# A nanobody at the surface of Treponema dihydrofolate reductase

The target was dihydrofolate reductase from Treponema: MIALIAARSKNNVIGKNGRLPWNIPEDLKRFKKLTDGNTVIMGRKTFEDIGAPLVNRFNIVLSRTKKIKTENCITAENFSEALKKAASSDVFIIGGEAVFREALPIVDIMYITEIDAEYSGDTYFPQFELTEFERTEGHKIDTPVPYRYVTYIKKIKIL

The starting nanobody, numbered sequentially along its chain, was: QVQLQESGGGLVQAGGSLRLSCAASGRTSSTNFMGWFRQAPGTEREFVAAIRLSGGKTYYADSVKGRFTISIDKAKNTVYLQMNSLKPEDTAVYYCAAGESLRWLNSSEYWGQGTQVTVSS

The two are predicted to dock like this:
Amino acid sequence: MIALIAARSKNNVIGKNGRLPWNIPEDLKRFKKLTDGNTVIMGRKTFEDIGAPLVNRFNIVLSRTKKIKTENCITAENFSEALKKAASSDVFIIGGEAVFREALPIVDIMYITEIDAEYSGDTYFPQFELTEFERTEGHKIDTPVPYRYVTYIKKIKIL
Amino acid sequence: QVQLQESGGGLVQAGGSLRLSCAASGRTSSTNFMGWFRQAPGTEREFVAAIRLSGGKTYYADSVKGRFTISIDKAKNTVYLQMNSLKPEDTAVYYCAAGESLRWLNSSEYWGQGTQVTVSS
């Protein structure tokens, strides 16, 4: 299963200066729970912003120029290579903006935290065709920062 | 579990210096970064500085570059923030945070209780 996992604001922000502009510790816990023991795929800038390979996950960094080959982190030149090198049946695409845009045609499911507040930012979740997905939303979580967990499942094409 | 205790805050005149300490206990293998955030009344908590525990790479907000230095004493499991050339706009509660990644440090589960820094003009 090819999954995408992200958090976005009401105005579609996913980051500012390489960091999240919000403080939602429960969302980080959910991210860890969903991705733990699995393969994560990310762009080079996102890897640099994270600052180290994610623990207990097999990390694949998309780059044509950087080479990494360690027990828990490798580089791949493109998505096709990354998917072949995945260490698990479930694969999570974790960003950034360009990698999400490239992944949209191939994802089976998207786990998106939708934050009901606007933020200033410099990176955005790409536009996508909502009619291609079944949208299921959870209940609103009222914290200092209101949000809900939303799942988008790719529709099966019926001819 | 990680527990964090800040110290070293206080009142200082503009142009002065303070050194903040953050002592860590219960550190896990997934704790790769420690850092400092600050919050003035009526504002959002903002990033100040961070250090990668492996290799010691440092990161600074533009507003503090050249004035603040983050460092670590691995023997004491303690991170320091040396704050020089302090300005009234540096007045805030300073919080220590610890987490797996720099990107998500501001959403970390592990925070200290905060230490007040007040810079008078």

All structures and binding effects described here were computed rather than measured.

## CDR1 and the target loop around P53

Under N32R, a swap in the binder's CDR1, predicted affinity for the target held steady. The asparagine had only grazed target residues A52, P53 and V55. The longer arginine hydrogen-bonded to the P53 backbone and rested against V55, and binder F33 picked up target A52. However, binder E100 lost its hydrogen bond to the V55 backbone, so gains and losses may have cancelled. The starting design remained the parent sequence.

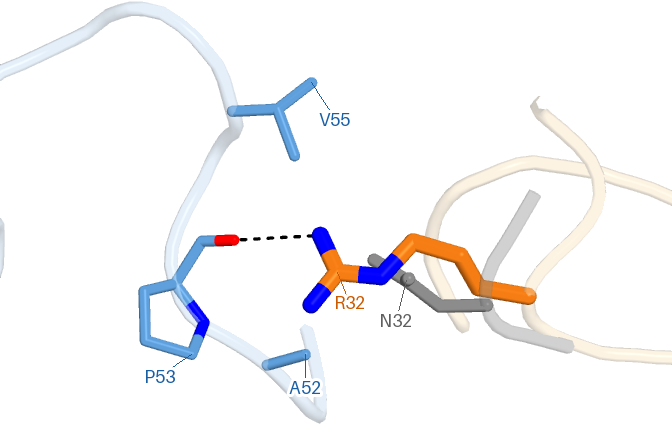
N32R, with the old side chain in gray, the new one in orange and target residues A52, P53 and V55 in blue. These views use one predicted model apiece and draw its polar contacts as dashes; the description keeps to bonds found in a majority of the models.

## CDR3 between target I50 and P25

Engineered into the parent sequence, R103Q greatly loosened predicted binding. This CDR3 arginine had formed a salt bridge with target D49, leaned on I50 and hydrogen-bonded to the backbones of I14, G18, L20 and D49. The glutamine variant could not be placed reliably on the target. A shorter, neutral side chain probably could not sustain the network that this particular pose used.

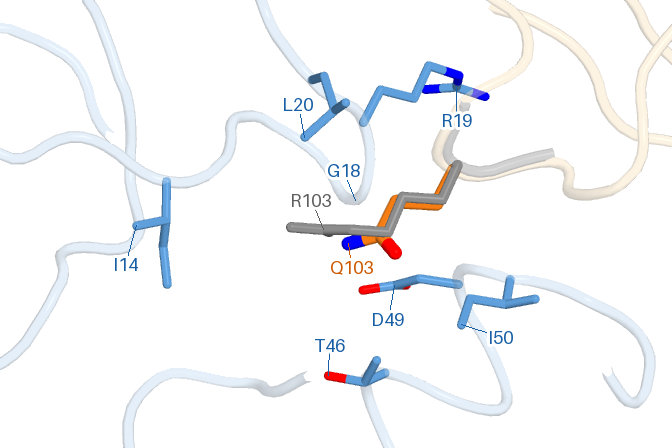
R103Q among target residues including I14, G18, L20, D49 and I50.

Following R52V in CDR2, together with S101W and S107H in CDR3, the binder was expected to bind far less tightly. R52 had skimmed target G51 and A52, S101 had sat against target I50, and S107 had hydrogen-bonded to the target backbone at W22 and I24. No dependable complex emerged. Replacing two serines with rings may have crowded the interface, though no single swap could be blamed.

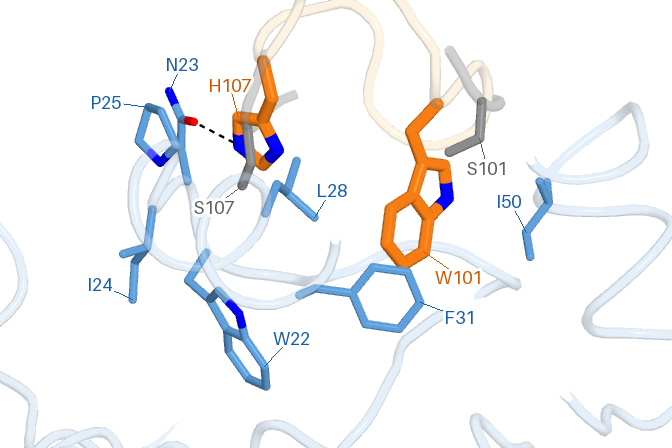
S107H and S101W, with target residues including W22, I24, F31 and I50.

The S108M variant came out equivalent to the parent sequence in predicted binding. The serine had brushed target P25, and the methionine found no lasting partner. Elsewhere, binder N32 and S101 gained hydrogen bonds to the target backbone, while binder F47, W104 and E109 each lost some packing. The swap was not kept.

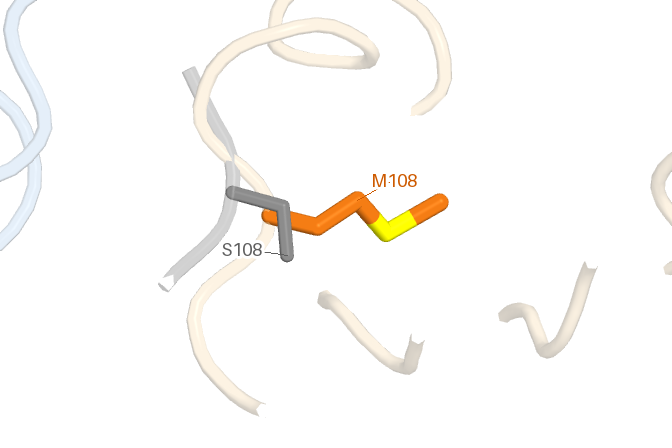
S108M, with no target residue close enough to be drawn.

Under S108V, modelled affinity was also about unchanged. Valine made only glancing contact with target L28. Binder F33 and R103 gained packing against target A52 and R19 respectively, while binder E100 lost its salt bridge to target K32. Position 108 seemed too peripheral for a hydrophobic side chain to add much, and the serine stayed.

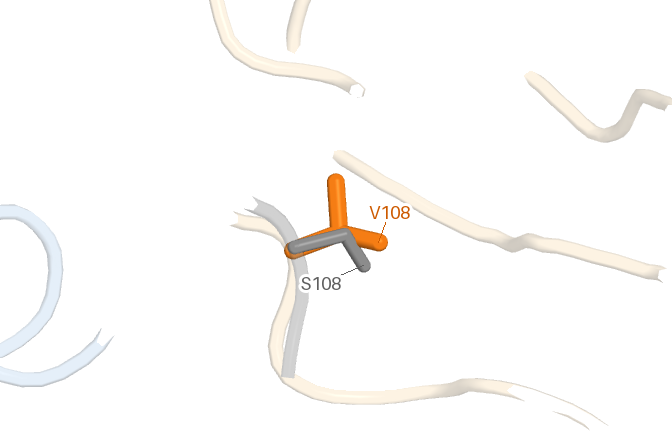
S108V, with no target residue near enough to appear.

Introduced into the parent sequence, S101A tightened predicted binding. Alanine lay against target I50, as serine had, and shedding a hydroxyl beside that hydrocarbon side chain may have made the contact more favorable. The accompanying changes at binder F33, R103 and E100 had also appeared with S108V, to no benefit, so they did not readily explain the gain. S101A was carried forward.

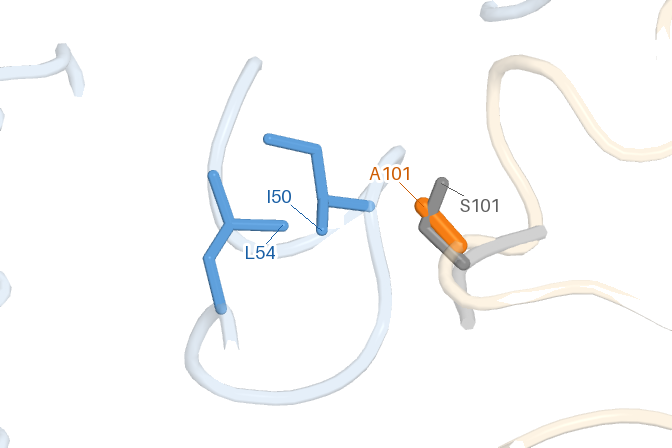
S101A beside target residues I50 and L54.

## CDR3 and the patch at target L28, F31 and L54

Following L105F, the binder was predicted to hold the target more tightly. Neither leucine nor phenylalanine kept a steady contact with the target, so direct contacts did not explain the result. The ring may instead have adjusted how CDR3 sat. Binder N32 gained a hydrogen bond to the target's P53 backbone, binder R103 settled against target L20, and binder S107 traded its bond to the target's W22 backbone for one to N23. Binder N106 lost a bond to the L20 backbone, and binder E109 lost its salt bridge to target K29. L105F joined S101A in the parent sequence.

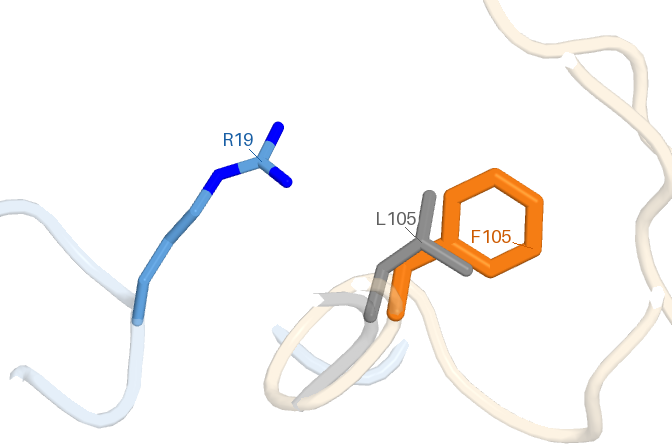
L105F, shown with target residue R19.

The variant combining E100G, A101S and S107A was far worse than the parent sequence in computed binding. Glycine gave up E100's salt bridge to target R57 and its packing against L54, while A107 could not keep the serine's hydrogen bond to target N23. The restored S101 bonded to the target backbone at D49 and I50, but the pose shifted and CDR1 lost contacts with target A52 and P53. The missing salt bridge was a plausible cause, although this variant also undid a helpful swap.

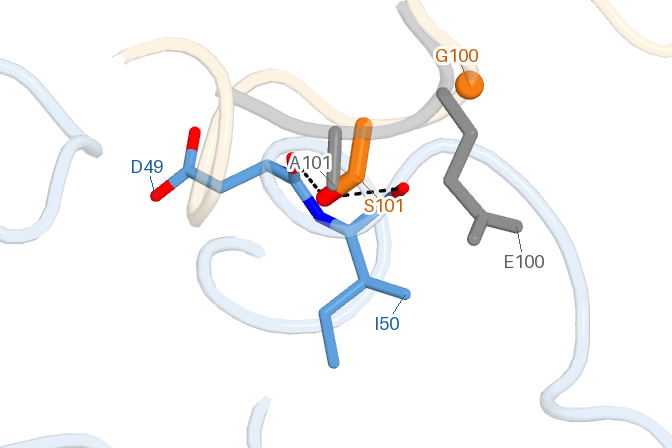
E100G and A101S near target D49 and I50, with the old binder laid onto the new pose.

Under F33D, W104Y and S108A together, predicted affinity went up. Binder F33 had rested on target G51 and A52, whereas the aspartate made no steady contact, and A108 only grazed target P25 and L28. Binder W104 had covered a hydrophobic surface formed by target L20, L28, F31, I50 and L54. In a shifted pose, the smaller, more polar tyrosine lay against target G18, D49 and I50 and made a backbone-to-backbone hydrogen bond with L20.

Binder F105, previously without a partner, now occupied target L28, F31 and L54. Binder R52 gained a hydrogen bond to the I50 backbone, while binder N32 and A101 lost contacts. Sharing the surface between two aromatic rings may have been the advantage, but none of the swaps was tested alone. All three entered the parent sequence.

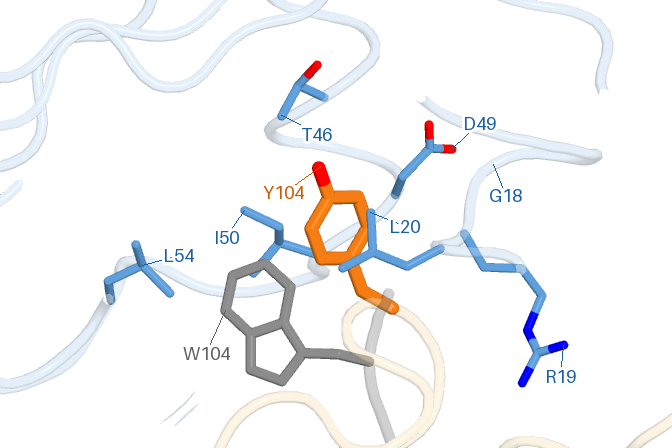
W104Y among target residues including G18, L20, D49, I50 and L54.

## The target loop from G18 to N23

Engineered into this new parent sequence, N106G loosened modelled binding. The asparagine had hydrogen-bonded to target R19 and to the backbones of L20 and W22, while also nestling against L20. Glycine kept only the bond from its own backbone to target N23. An asparagine amide can both donate and accept hydrogen bonds, which probably suited the exposed backbone of this loop. N106 was retained.

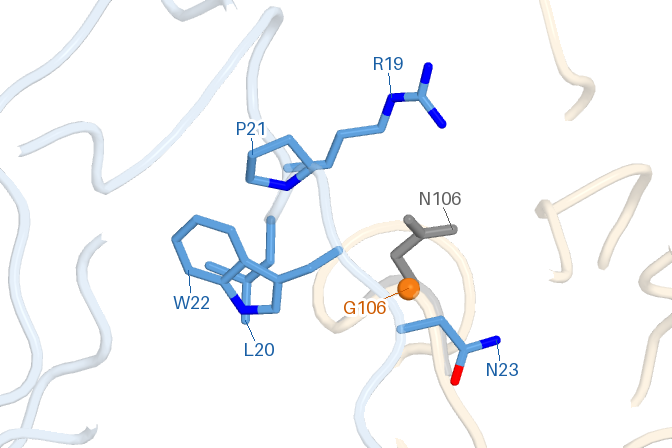
N106G along target residues R19, L20, P21, W22 and N23.

Following R103L, the binder was expected to bind about as tightly as the parent sequence. Leucine kept both the packing and the main-chain hydrogen bond with target R19. It lost a bond to the target's G18 backbone, but also removed a positive charge from beside R19, perhaps an even trade. The contrast with R103Q probably reflected the shift in pose, after which R103 no longer had a salt bridge with target D49 to lose. The parent sequence kept its arginine.

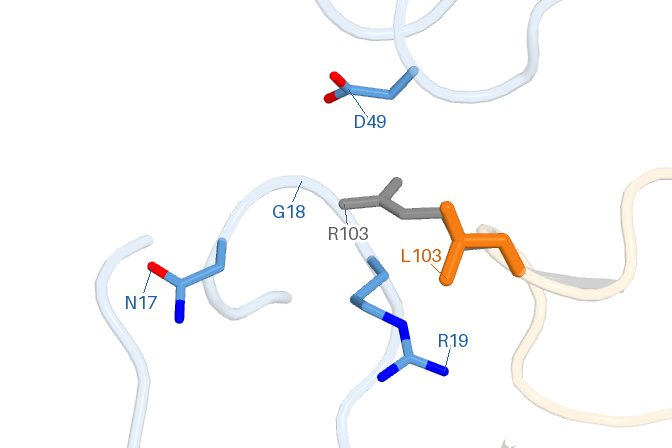
R103L with target residues N17, G18, R19 and D49.

The combination of Y104R, F105V and S107N fared far worse in predicted binding, and yielded no trustworthy pose. It removed both aromatic rings, one from target G18, D49 and I50 and the other from target L28, F31 and L54. It also enlarged the serine that had bonded to target N23. Lost hydrophobic packing was a reasonable suspect, although the three effects could not be separated.

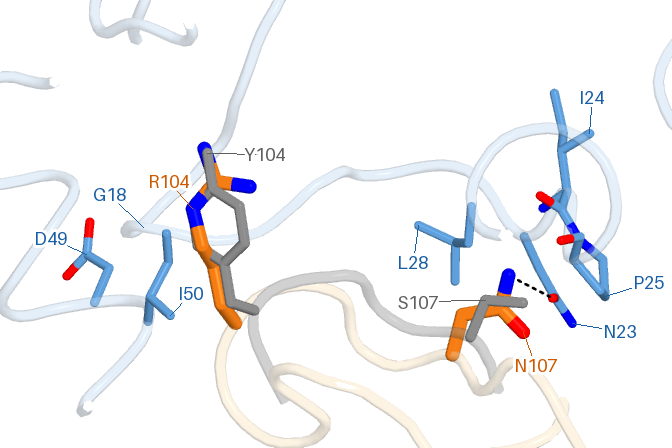
Y104R and S107N, with target residues including G18, N23, D49 and I50.

Under S107K alone, computed affinity fell sharply. The serine had tucked against target N23 and hydrogen-bonded to it, whereas lysine stretched along target I24, P25 and L28. Binder N106 lost its own bond to N23, and the framework residue W111 came away from P25. The long, charged side chain seemed to make its new contacts at the expense of a close polar fit, and it was not kept.

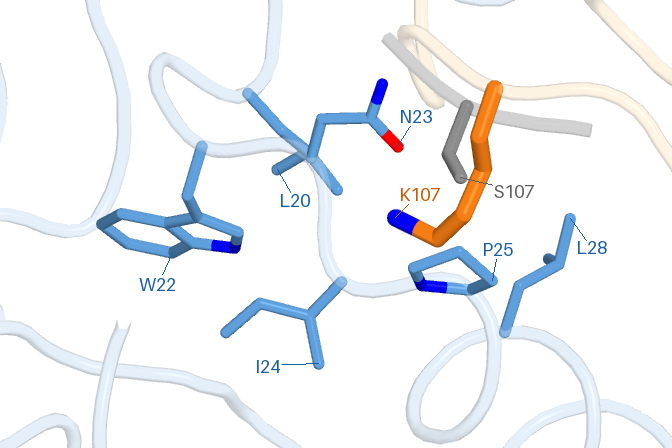
S107K near target residues including N23, I24, P25 and L28.

## The target surface around L28, F31 and R57

Built into the parent sequence together, S30M, N32V and E100L greatly weakened predicted binding. Binder position 30 moved from target V55 to K32, and the new valine took up contact with V55. Leucine at 100 lay against target L28, F31 and R57, but could reproduce neither the glutamate's salt bridge with R57 nor its hydrogen bond to the V55 backbone. Binder F105 also lost target L54. As with E100G, the result suggested that the acid mattered, though both swaps came with others.

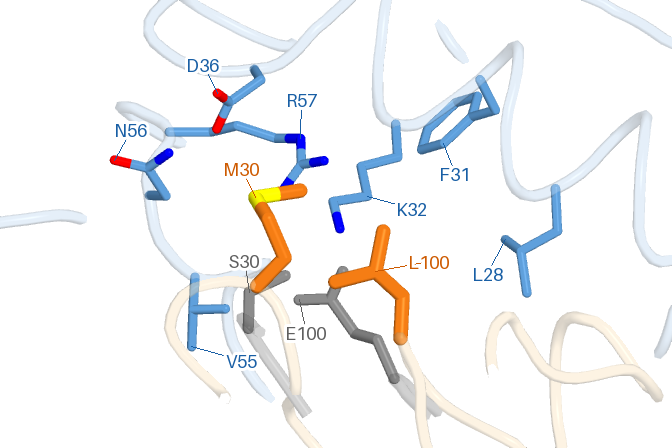
E100L and S30M, with target residues including L28, F31, K32, V55 and R57.

Following F105I, the binder was predicted to bind much less tightly. Phenylalanine had spanned target L28, F31 and L54, while isoleucine reached only L28. Binder E100 and W111 also lost packing against target V55 and P25 respectively. Since both side chains are hydrophobic, this single swap pointed to the reach and flat shape of the ring, in keeping with the earlier preference for phenylalanine over leucine.

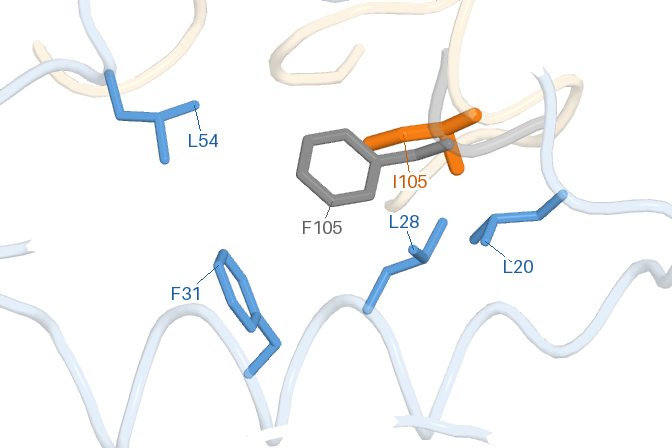
F105I beside target residues L20, L28, F31 and L54.

Compared with the parent sequence, the variant carrying N32H, Y104R and F105D was far worse in modelled binding. Binder N32 had only skimmed target P53 and V55, but Y104 and F105 had both been well engaged. No reliable complex was available to inspect. Charged groups are costly to bury against residues such as target I50, L28 and F31, which offered a likely explanation.

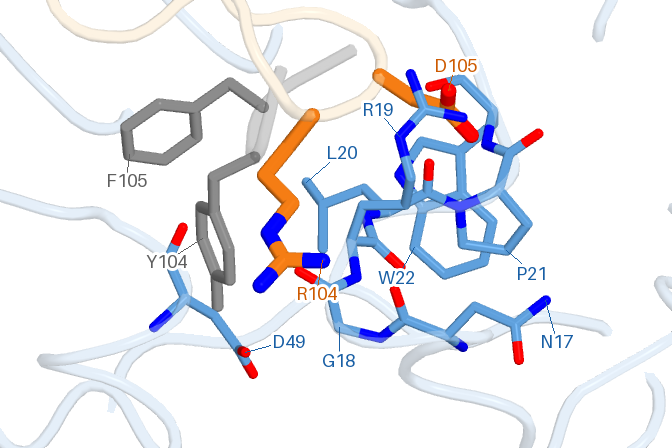
Y104R and F105D laid onto the earlier design's pose, with target residues including G18, R19, L20 and D49.

Under F105W, S107K and E109M, predicted affinity dropped steeply, and the binder's position became uncertain. The swaps enlarged the ring that had met target L28, F31 and L54, replaced the serine bonded to target N23, and removed the acid paired with target K32. S107K had been very damaging alone, so this variant said little about tryptophan at 105 or methionine at 109.

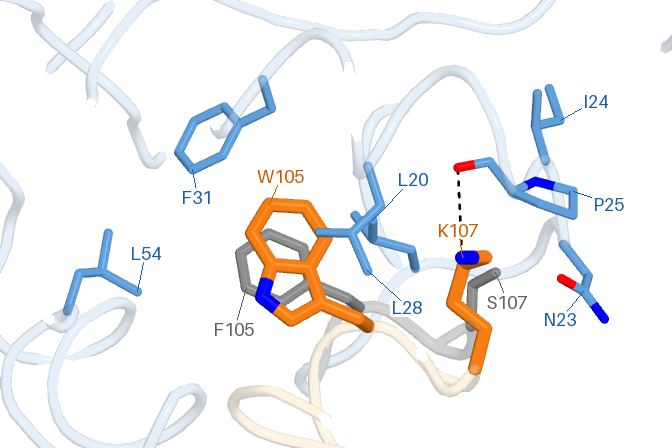
F105W and S107K, with target residues including N23, L28, F31 and L54.

Engineered into the parent sequence, N32V, N106L and A108K loosened computed binding severely, leaving no credible pose. Binder N32 and A108 had made only light contacts, whereas N106 had bonded along target R19, L20, W22 and N23. Leucine's side chain cannot form hydrogen bonds, so the loss was consistent with N106G, though a bulky lysine near target P25 and L28 may also have contributed.

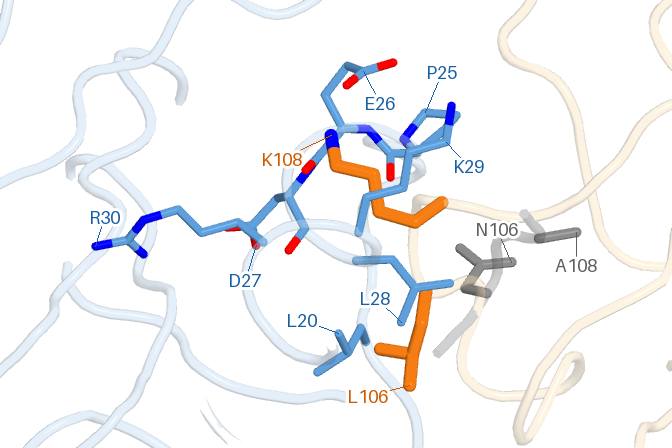
N106L and A108K laid onto the earlier design's pose, with target residues including L20, P25, L28 and K29.

## The whole interface

The best design carried F33D, S101A, W104Y, L105F and S108A, and its predicted binding was far better than that of the starting nanobody, with a confidently modelled interface.

Its sequence was: QVQLQESGGGLVQAGGSLRLSCAASGRTSSTNDMGWFRQAPGTEREFVAAIRLSGGKTYYADSVKGRFTISIDKAKNTVYLQMNSLKPEDTAVYYCAAGEALRYFNSAEYWGQGTQVTVSS

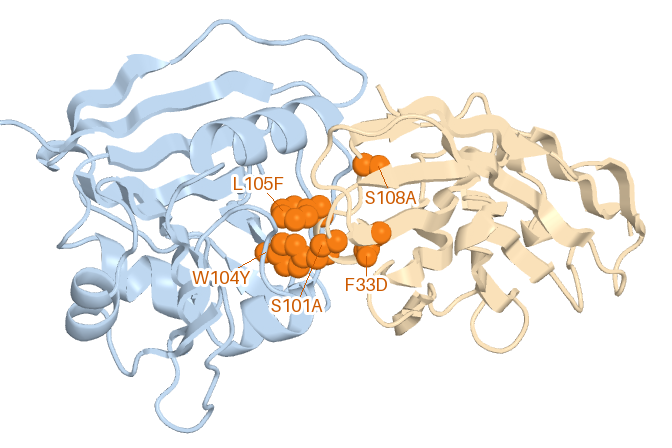
The final complex, with the target in pale blue, the binder in pale orange and the side chains that differ from the start as orange spheres.

The predictions favored an interface carried by CDR3, with two neighboring aromatic residues at its center: Y104 against target G18, D49 and I50, and F105 across target L28, F31 and L54. Next to these, they favored compact polar side chains, N106 and S107, hydrogen-bonding along the target loop from R19 to N23. Single swaps gave the clearest support for F105, N106 and S107, and for alanine over serine at 101 in the earlier pose. Binder acids E100 and E109 paired with target R57 and K32 respectively, though neither was changed alone.

Binder position 108 tolerated several uncharged residues. Position 103 depended on the pose, rejecting glutamine while its arginine paired with target D49 but accepting leucine once it no longer did. The predictions argued against a smaller aliphatic residue at 105, loss of the amide at 106 and a long, charged residue at 107. On the less direct evidence of combined swaps, they also disfavored charges at 104 and 105 and removal of the acid at 100.